Scientist: What surface does this nanobody cover on its target, a DUF1801 domain-containing protein from Chryseobacterium?

Colleague: A largely aromatic one, built from strands and loops, with some charged residues around it. Everything we discuss is computed: no measured affinity stands behind the structures or the binding outcomes.

Scientist: These are the two sequences I start from. Residue numbers run straight along each chain, not by an antibody scheme.
Target: MEQYNPFVDEYIEKSQEFAQPILAHIREVVHEVCPEIEEAIKWKFPTFMYKGKILCSMVSFKAYCSMGFWLHDDMKTIKNLETDVEKTNMFSLGKITKLEDLPSKPLLKKIILEAVELTEMGVKLKKASPSKVEIEVPDYFQKV
Starting nanobody: EVQLVESGGGLVQAGGSLRLSCVASGITLKNNLNAWYRQPPGNERDWVATILGDETFYADSVKGRFTVSRDNAKNTLYLQMNSLEPEDTATYYCWDARGEIWGQGTLVTVSS

The predicted pose of the binder on its target:
């Protein structure tokens, strides 16, 4: 996996015009906080990998973007952001239609940093097995 | 105990339809990324479809023919398979991202 994956470039370029600056900003901040981050495409959307594990993902839909954190249940910074919108583990920051819908850059960095620290501590108890054997969930590989 | 149980597989002729179900216990599907995978005989397990919130994603080979859905009240994931082809023959598995857990699989055989 590369730190900057050309398929993520293509994903952003092919997204709706409103989404392009949002996705680019998310990507920039993730790399600022986590210089070792690697990029993949999983389930047809960009996924940010750290130490062989999914840290977070970003997705663009027709009318909004979403950013999700794999460890969202253990993340205090995300719990404090939640208001009255129902959430999933992979849909952590609500619907984002403009840059201002994201947390401020300092807060977004704090959120990403918490995810990095939790990943390093290995708080997921189900990950006791060797990582290669445990990671049998196939990526949706780019065929090109 | 977290468990995913698939059902609804069987033998069907090409062009037919089947609806697969995956009932979850010990974990709530609503807050997770849920997916269907399939393993054709003698082959690797391939991604089929994913539901995340209200949004769905499909492998190119099934787009337009398969529909993934979730009933949060029943804690059940569905795969509606239409216009089935012999190449869709596989064991179908549901998967849940939070539990990182697979079901036991349900066999779908599509005859010509």
């Amino acid at each position: 996996m590369e730190q900057y994956n050309p398929f993520v470039d293509e994903y952003i370029e092919k997204s709706q015009e409103f989404a392009q600056p949002i996705l680019a900003h998310i990507r920039e901040v993730v790399h600022e906080v986590c210089p070792e981050i690697e990029e993949a495409i999983k389930w047809k959307f960009p996924t940010f990998m750290y130490k062989g594990k999914i840290l977070c993902s970003m997705v663009s839909f027709k009318a909004y973007c979403s950013m999700g954190f794999w460890l969202h249940d253990d993340m205090k910074t995300i719990k404090n952001l939640e208001t009255d919108v129902e959430k999933t583990n992979m849909f952590s920051l609500g619907k984002i239609t403009k840059l201002e819908d994201l947390p401020s850059k300092p807060l977004l960095k704090k959120i990403i940093l918490e995810a990095v620290e939790l990943t390093e501590m290995g708080v997921k108890l189900k990950k006791a097995s060797p990582s290669k054997v445990e990671i049998e969930v196939p990526d949706y590989f780019q065929k090109v | 105990e977290v468990q995913l149980v698939e059902s609804g597989g069987g033998l069907v002729q090409a062009g037919g339809s089947l609806r697969l179900s995956c009932v979850a216990s010990g974990i709530t599907l609503k807050n997770n990324l849920n997916a269907w995978y399939r393993q054709p005989p003698g082959n690797e397990r391939d991604w089929v479809a994913t539901i995340l919130g209200d949004e769905t994603f499909y492998a190119d080979s099934v787009k337009g023919r398969f529909t993934v859905s979730r009933d949060n009240a029943k804690n059940t994931l569905y795969l509606q398979m239409n216009s089935l082809e012999p190449e869709d023959t596989a064991t179908y598995y549901c998967w849940d991202a939070r539990g990182e857990i697979w079901g036991q699989g349900t066999l779908v055989t599509v005859s010509s």
What holds the starting pose together?

Colleague: In the model, the nanobody's Leu33, Trp47, Leu52 and Trp95 lie against the target's Trp43, Lys44, Phe45, Trp70 and Met90. Phe57 packs on the target's Phe45, Val59 and Phe61. Two salt bridges join in: binder Asp60 with target Lys44, and binder Arg98 with target Asp73.

Scientist: The first round pairs Thr50 to Leu with Glu100 to Tyr. What do the old residues do?

Colleague: Thr50, in CDR2, packs on target Trp43. Glu100, in CDR3, only grazes Trp70, Lys126 and Lys127. The double mutant scores below the start, so neither mutation is kept. The model doesn't settle on a dependable pose, so the new contacts can't be read. Losing a negative charge near two lysines may hurt, but the pair can't be separated.

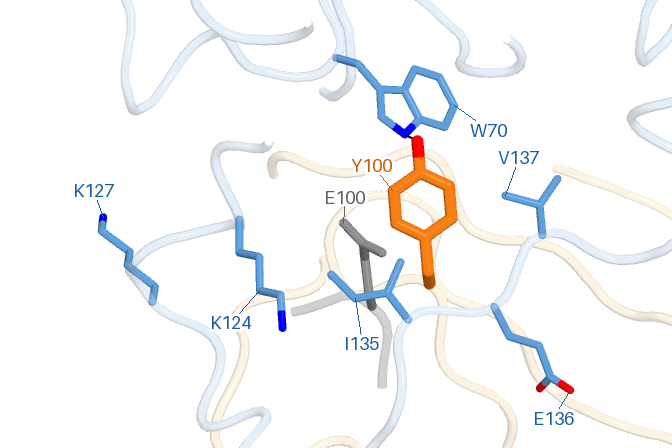
Close-up of Glu100 to Tyr, with the old side chain gray, the new one orange, and target residues including Trp70, Lys126 and Lys127 blue. The close-ups each come from a single predicted structure, whose polar contacts are dashed; the description keeps to bonds found in a majority of the models.

Scientist: Next is a single mutation in CDR2, Leu52 to Met. Leu52 packs on target Phe45 and Met90.

Colleague: Predicted affinity holds level, and the start remains the best design so far. Met52 keeps both contacts even though the pose shifts. The likely reason is that one greasy side chain replaces another of similar size.

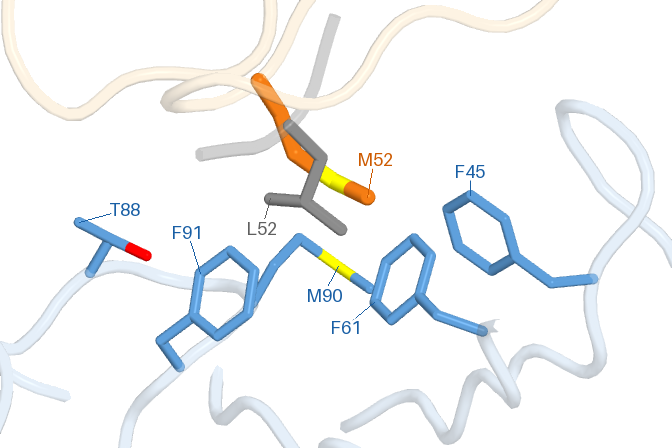
Close-up of Leu52 to Met beside target residues Phe45, Phe61 and Met90.

Scientist: Then two CDR2 neighbors change together: Phe57 to Val and Tyr58 to Glu. Phe57 covers target Phe45, Val59 and Phe61, while Tyr58 hydrogen-bonds to Lys44 through its backbone.

Colleague: Predicted affinity rises, and both mutations are carried forward. Val57 now packs on Lys44 instead of the aromatic residues, and Glu58 keeps the backbone bond. A negative charge near Lys44 may help, but the contacts don't show which mutation matters.

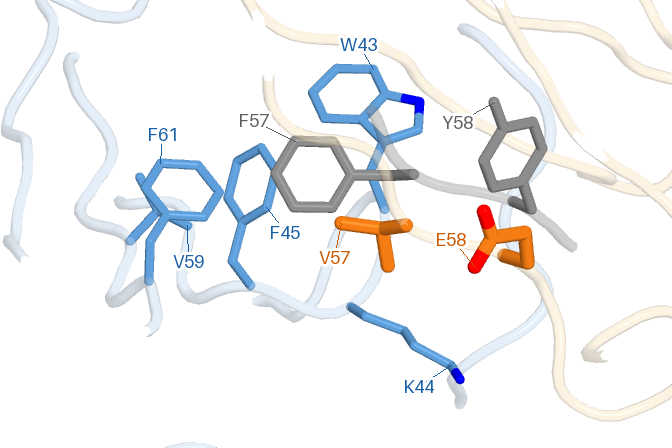
Close-up of Phe57 to Val and Tyr58 to Glu, with target residues Trp43, Lys44, Phe45, Val59 and Phe61.

Scientist: On that design, a trio: Leu52 to Met, Glu55 to Met and, in CDR3, Ala97 to Tyr. What do those positions touch now?

Colleague: Leu52 packs on target Phe61, Met90 and Phe91. Glu55 packs on Phe61 and hydrogen-bonds to Tyr64, and Ala97 packs on Trp70. The trio scores neither above nor below, so it is left out. Met52 touches only Phe45, and Met55 keeps Phe61 but loses the bond to Tyr64. Tyr97 keeps Trp70 and adds a hydrogen bond to His72. Gains and losses may simply cancel.

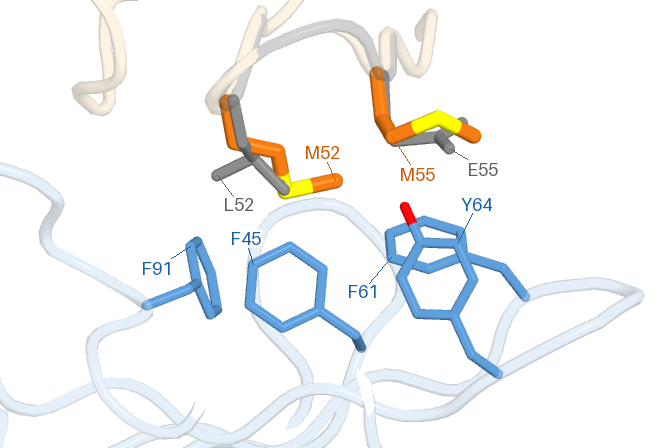
Close-up of Leu52 to Met and Glu55 to Met, the old binder laid onto the new pose, with target residues Phe45, Phe61, Tyr64 and Phe91.

Scientist: Now Leu33 to Met, alone, in CDR1. Leu33 packs on target Trp43 and Met90.

Colleague: This one scores above the best design so far and replaces it. Met33 holds both contacts and also reaches Trp70. A longer, more flexible side chain plausibly suits this aromatic patch, and since nothing else changed, the predicted gain belongs to this mutation.

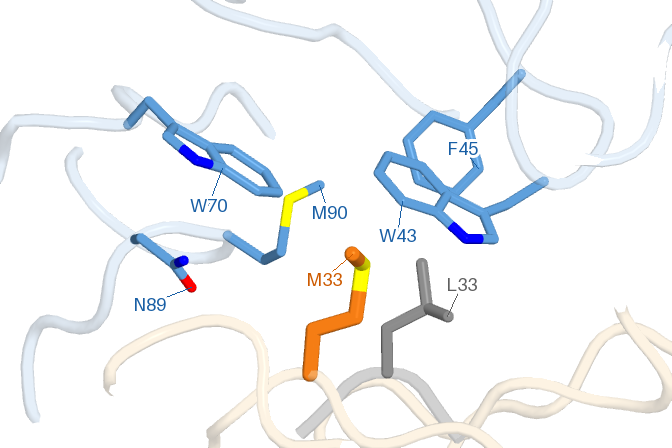
Close-up of Leu33 to Met, with target residues Trp43, Phe45, Trp70, Asn89 and Met90.

Scientist: Three at once again: Asn32 to Asp, Thr50 to Gln and Trp95 to Phe. Asn32 brushes target Asn89, Thr50 now only brushes Trp43, and Trp95 packs on Trp43 and Trp70.

Colleague: Predicted affinity falls sharply, so all three are dropped. Phe95 keeps Trp43 but loses Trp70. Met33 also leaves Trp70, and framework Tyr37 loses its hydrogen bond to Trp43. Those losses around the two tryptophans may explain the drop, but no single mutation can be blamed.

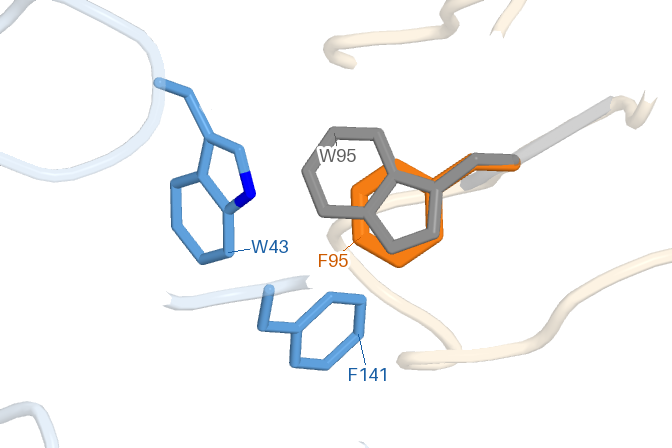
Close-up of Trp95 to Phe, the old binder laid onto the new pose, with target residues Trp43 and Phe141.

Scientist: What about Glu55 to Gln, Trp95 to Gln and Ala97 to Val together? Glu55 touches Phe61 and Tyr64, Trp95 the two tryptophans, and Ala97 Trp70.

Colleague: No real change, so the best design so far stands. Gln55 preserves its contacts, including the hydrogen bond to Tyr64. Gln95 has no lasting contact, but Val97 packs on both Trp43 and Trp70, which may compensate. At least in this company, losing Trp95 isn't ruinous.

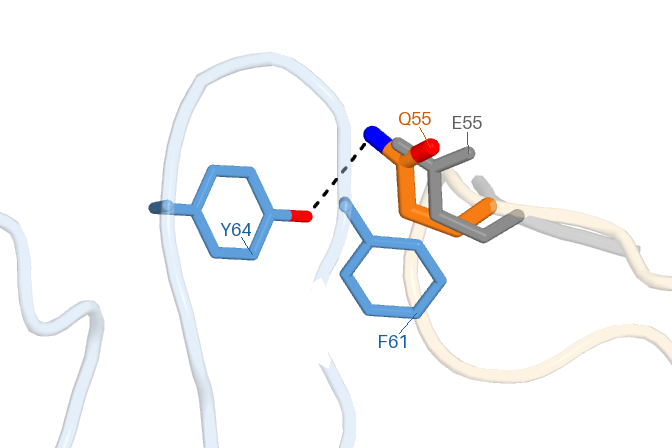
Close-up of Glu55 to Gln beside target residues Phe61 and Tyr64.

Scientist: The next round combines Asn32 to Ser with Arg98 to Trp. Asn32 still only brushes Asn89, and Arg98, in CDR3, forms the salt bridge with target Asp73.

Colleague: The pair scores below, and neither is kept. Trp98 packs on Asn89, and Ser32 merely grazes Met90. Tryptophan can't replace arginine's charge, but this pair doesn't show whether that is the cause.

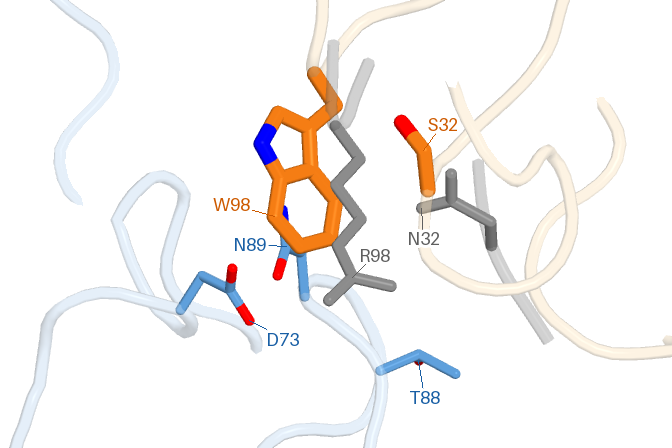
Close-up of Arg98 to Trp and Asn32 to Ser, with target residues Asp73, Thr88 and Asn89.

Scientist: Then Arg98 to Gly, alone, tests that salt bridge directly.

Colleague: Predicted affinity barely moves, and Arg98 stays. Gly98 only grazes Asn89 and Lys126. Elsewhere, binder Lys30 gains a salt bridge with target Glu86, which may offset the lost charge pair. So losing the Asp73 bridge need not be costly in itself.

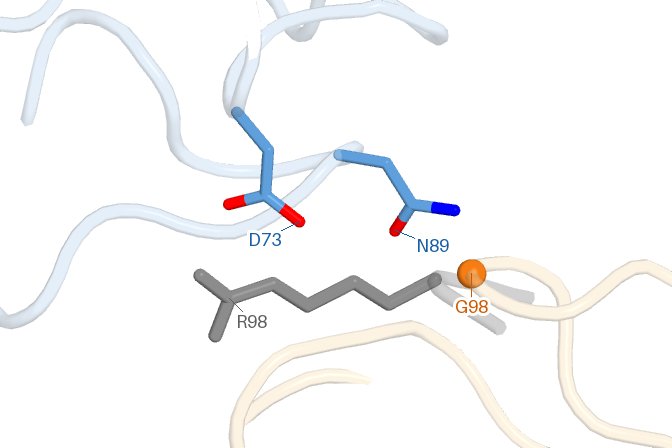
Close-up of Arg98 to Gly beside target residues Asp73 and Asn89.

Scientist: Back to CDR2, with Val57 to Ala alone. Val57 packs on target Lys44.

Colleague: Predicted affinity drops a long way, and Val57 is retained. The model offers no trustworthy pose for Ala57. Alanine is smaller and probably covers less of the surface, though that is only an inference.

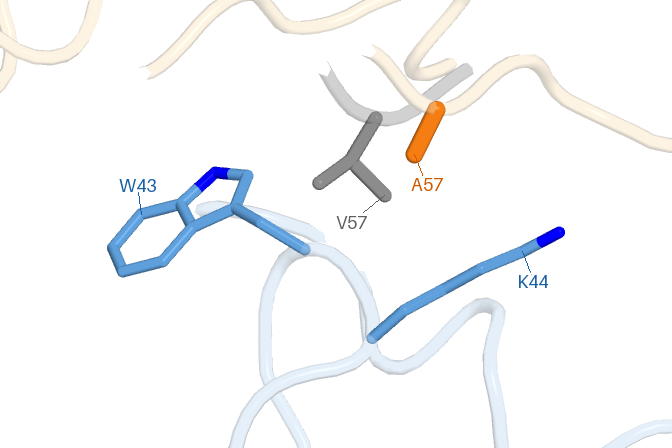
Close-up of Val57 to Ala, with target residues Trp43 and Lys44.

Scientist: Does Val57 to Ala fare differently alongside Thr50 to Leu? Thr50 still just brushes Trp43.

Colleague: It also scores far below, so both are discarded. Leu50 does pack on Trp43, but Ala57 makes no lasting contact, and both Trp95 and Glu100 lose contacts with Trp70. The extra greasy surface at 50 doesn't make up for the smaller residue at 57.

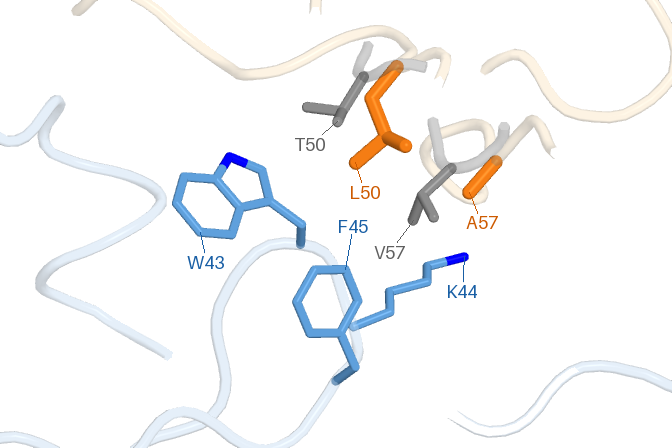
Close-up of Thr50 to Leu and Val57 to Ala, with target residues Trp43, Lys44 and Phe45.

Scientist: Glu55 to Tyr comes next, by itself. Glu55 packs on Phe61 and Tyr64 and hydrogen-bonds to Tyr64.

Colleague: A steep predicted loss, so Glu55 remains. Tyr55 packs on Phe45 and Phe61 but gives up Tyr64, and neighboring Leu52 leaves Phe61. The bulky ring probably disturbs its surroundings.

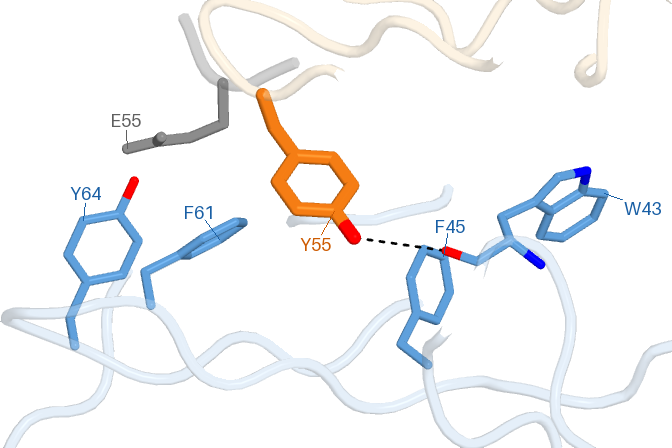
Close-up of Glu55 to Tyr, with target residues Trp43, Phe45, Phe61 and Tyr64.

Scientist: And Glu55 to Val, Ala59 to Val and Arg98 to Lys as a set? Ala59 only brushes Lys44; the other two still hold Phe61, Tyr64 and Asp73.

Colleague: Predicted affinity falls, and the set is rejected. Val55 keeps Phe61 but loses Tyr64, Val59 grazes Lys44 and Tyr140, and Lys98 only grazes Asp73 and Asn89. Valine can't replace glutamate's hydrogen bond, but Met55 lost it too without a penalty in its trio, so the cause stays open.

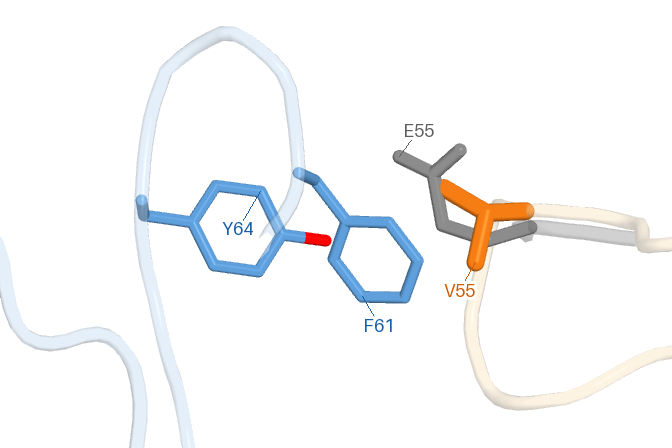
Close-up of Glu55 to Val beside target residues Phe61 and Tyr64.

Scientist: Now Lys30 to Glu and Asn32 to Arg in CDR1, plus Gly99 to Leu in CDR3. Lys30 brushes Glu86, Asn32 brushes Asn89, and Gly99 touches nothing steadily.

Colleague: This set scores above the best design so far, and all three are carried forward. Arg32 packs on Asn89, while the backbones of Glu30 and Thr28 hydrogen-bond to it. Asn31's side chain bonds to the backbone of Thr88. Arginine's longer reach may help, but Leu99 still has no steady contact, and the three can't be credited separately.

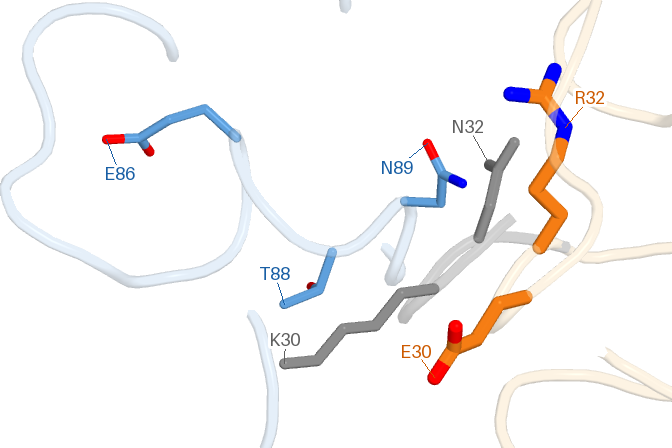
Close-up of Asn32 to Arg and Lys30 to Glu, with target residues Glu86, Thr88 and Asn89.

Scientist: On top of that, Gly53 to Leu with Trp95 to Phe. Gly53 grazes Met90, and Trp95 now packs on Trp43 alone.

Colleague: Predicted affinity falls heavily, and neither is kept. Leu53 packs on Tyr64 and Phe91, and Phe95 keeps Trp43. However, Thr28 and Asn31 lose their hydrogen bonds to Asn89 and Thr88. Added bulk at 53 may shift the binder, though the pair leaves that unproven.

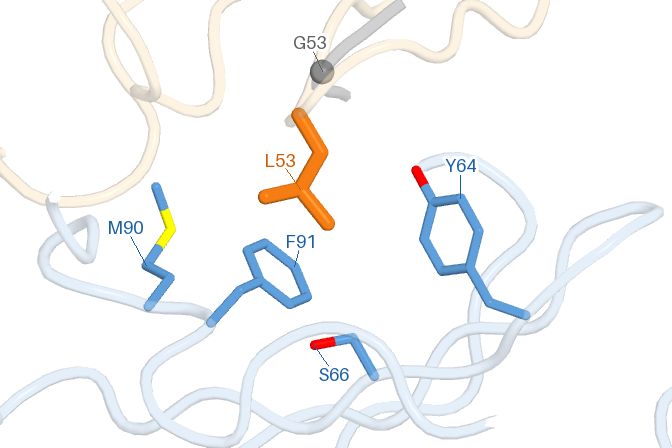
Close-up of Gly53 to Leu, with target residues Tyr64, Ser66, Met90 and Phe91.

Scientist: And Ile101 to Val, alone in CDR3, where Ile101 has no steady contact with the target?

Colleague: It scores level, so Ile101 stays. Val101 makes no steady contact either. Arg98 gains a hydrogen bond to His72, with no visible benefit. A slight trim away from the target plausibly matters little.

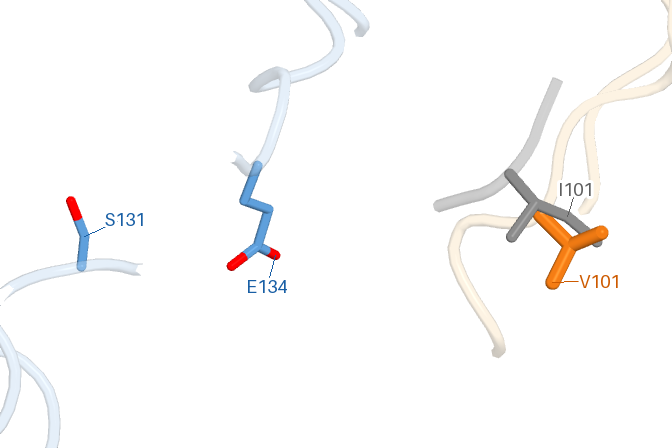
Close-up of Ile101 to Val, with target residues Ser131 and Glu134.

Scientist: So which design finishes on top?

Colleague: The one carrying Glu30, Arg32, Met33, Val57, Glu58 and Leu99, with predicted affinity far above the start.
Final nanobody: EVQLVESGGGLVQAGGSLRLSCVASGITLENRMNAWYRQPPGNERDWVATILGDETVEADSVKGRFTVSRDNAKNTLYLQMNSLEPEDTATYYCWDARLEIWGQGTLVTVSS

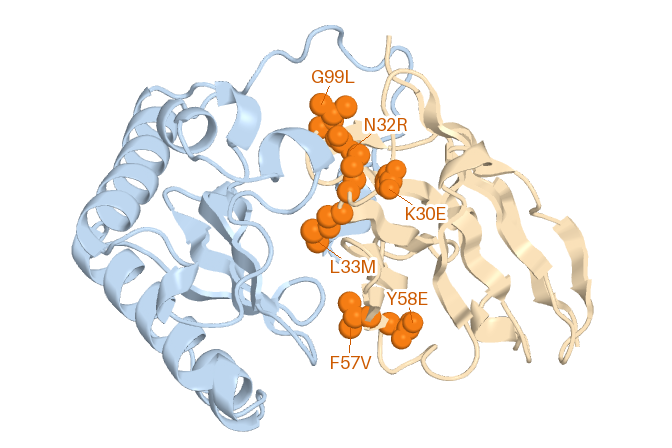
The whole final complex, target pale blue and binder pale orange, with the side chains that differ from the start as orange spheres.

Scientist: What does this target want from a binder, then?

Colleague: The predictions favor a flexible, greasy side chain at 33, where methionine meets the aromatic patch. At 57 they favor valine: trimming it to alanine costs a lot, alone or paired. Position 52 accepts leucine or methionine.

At 55, a polar residue that can reach Phe61 and Tyr64 looks safest; avoid tyrosine. In CDR1, Glu30 and Arg32 accompany new contacts around Thr88 and Asn89, but they arrived with Leu99, so their shares are unknown. The same doubt covers Glu58, which came with Val57.

Be wary of changing Thr50, adding bulk at 53 or putting phenylalanine at 95. Each appears only in sets that fall, so none is condemned alone, and glutamine at 95 was tolerated in one trio. Arg98's salt bridge looks dispensable by itself. Tyr37, Trp47 and Asp60 still hold Trp43 and Lys44 in the model, but no round tests them, so keeping them is the cautious choice.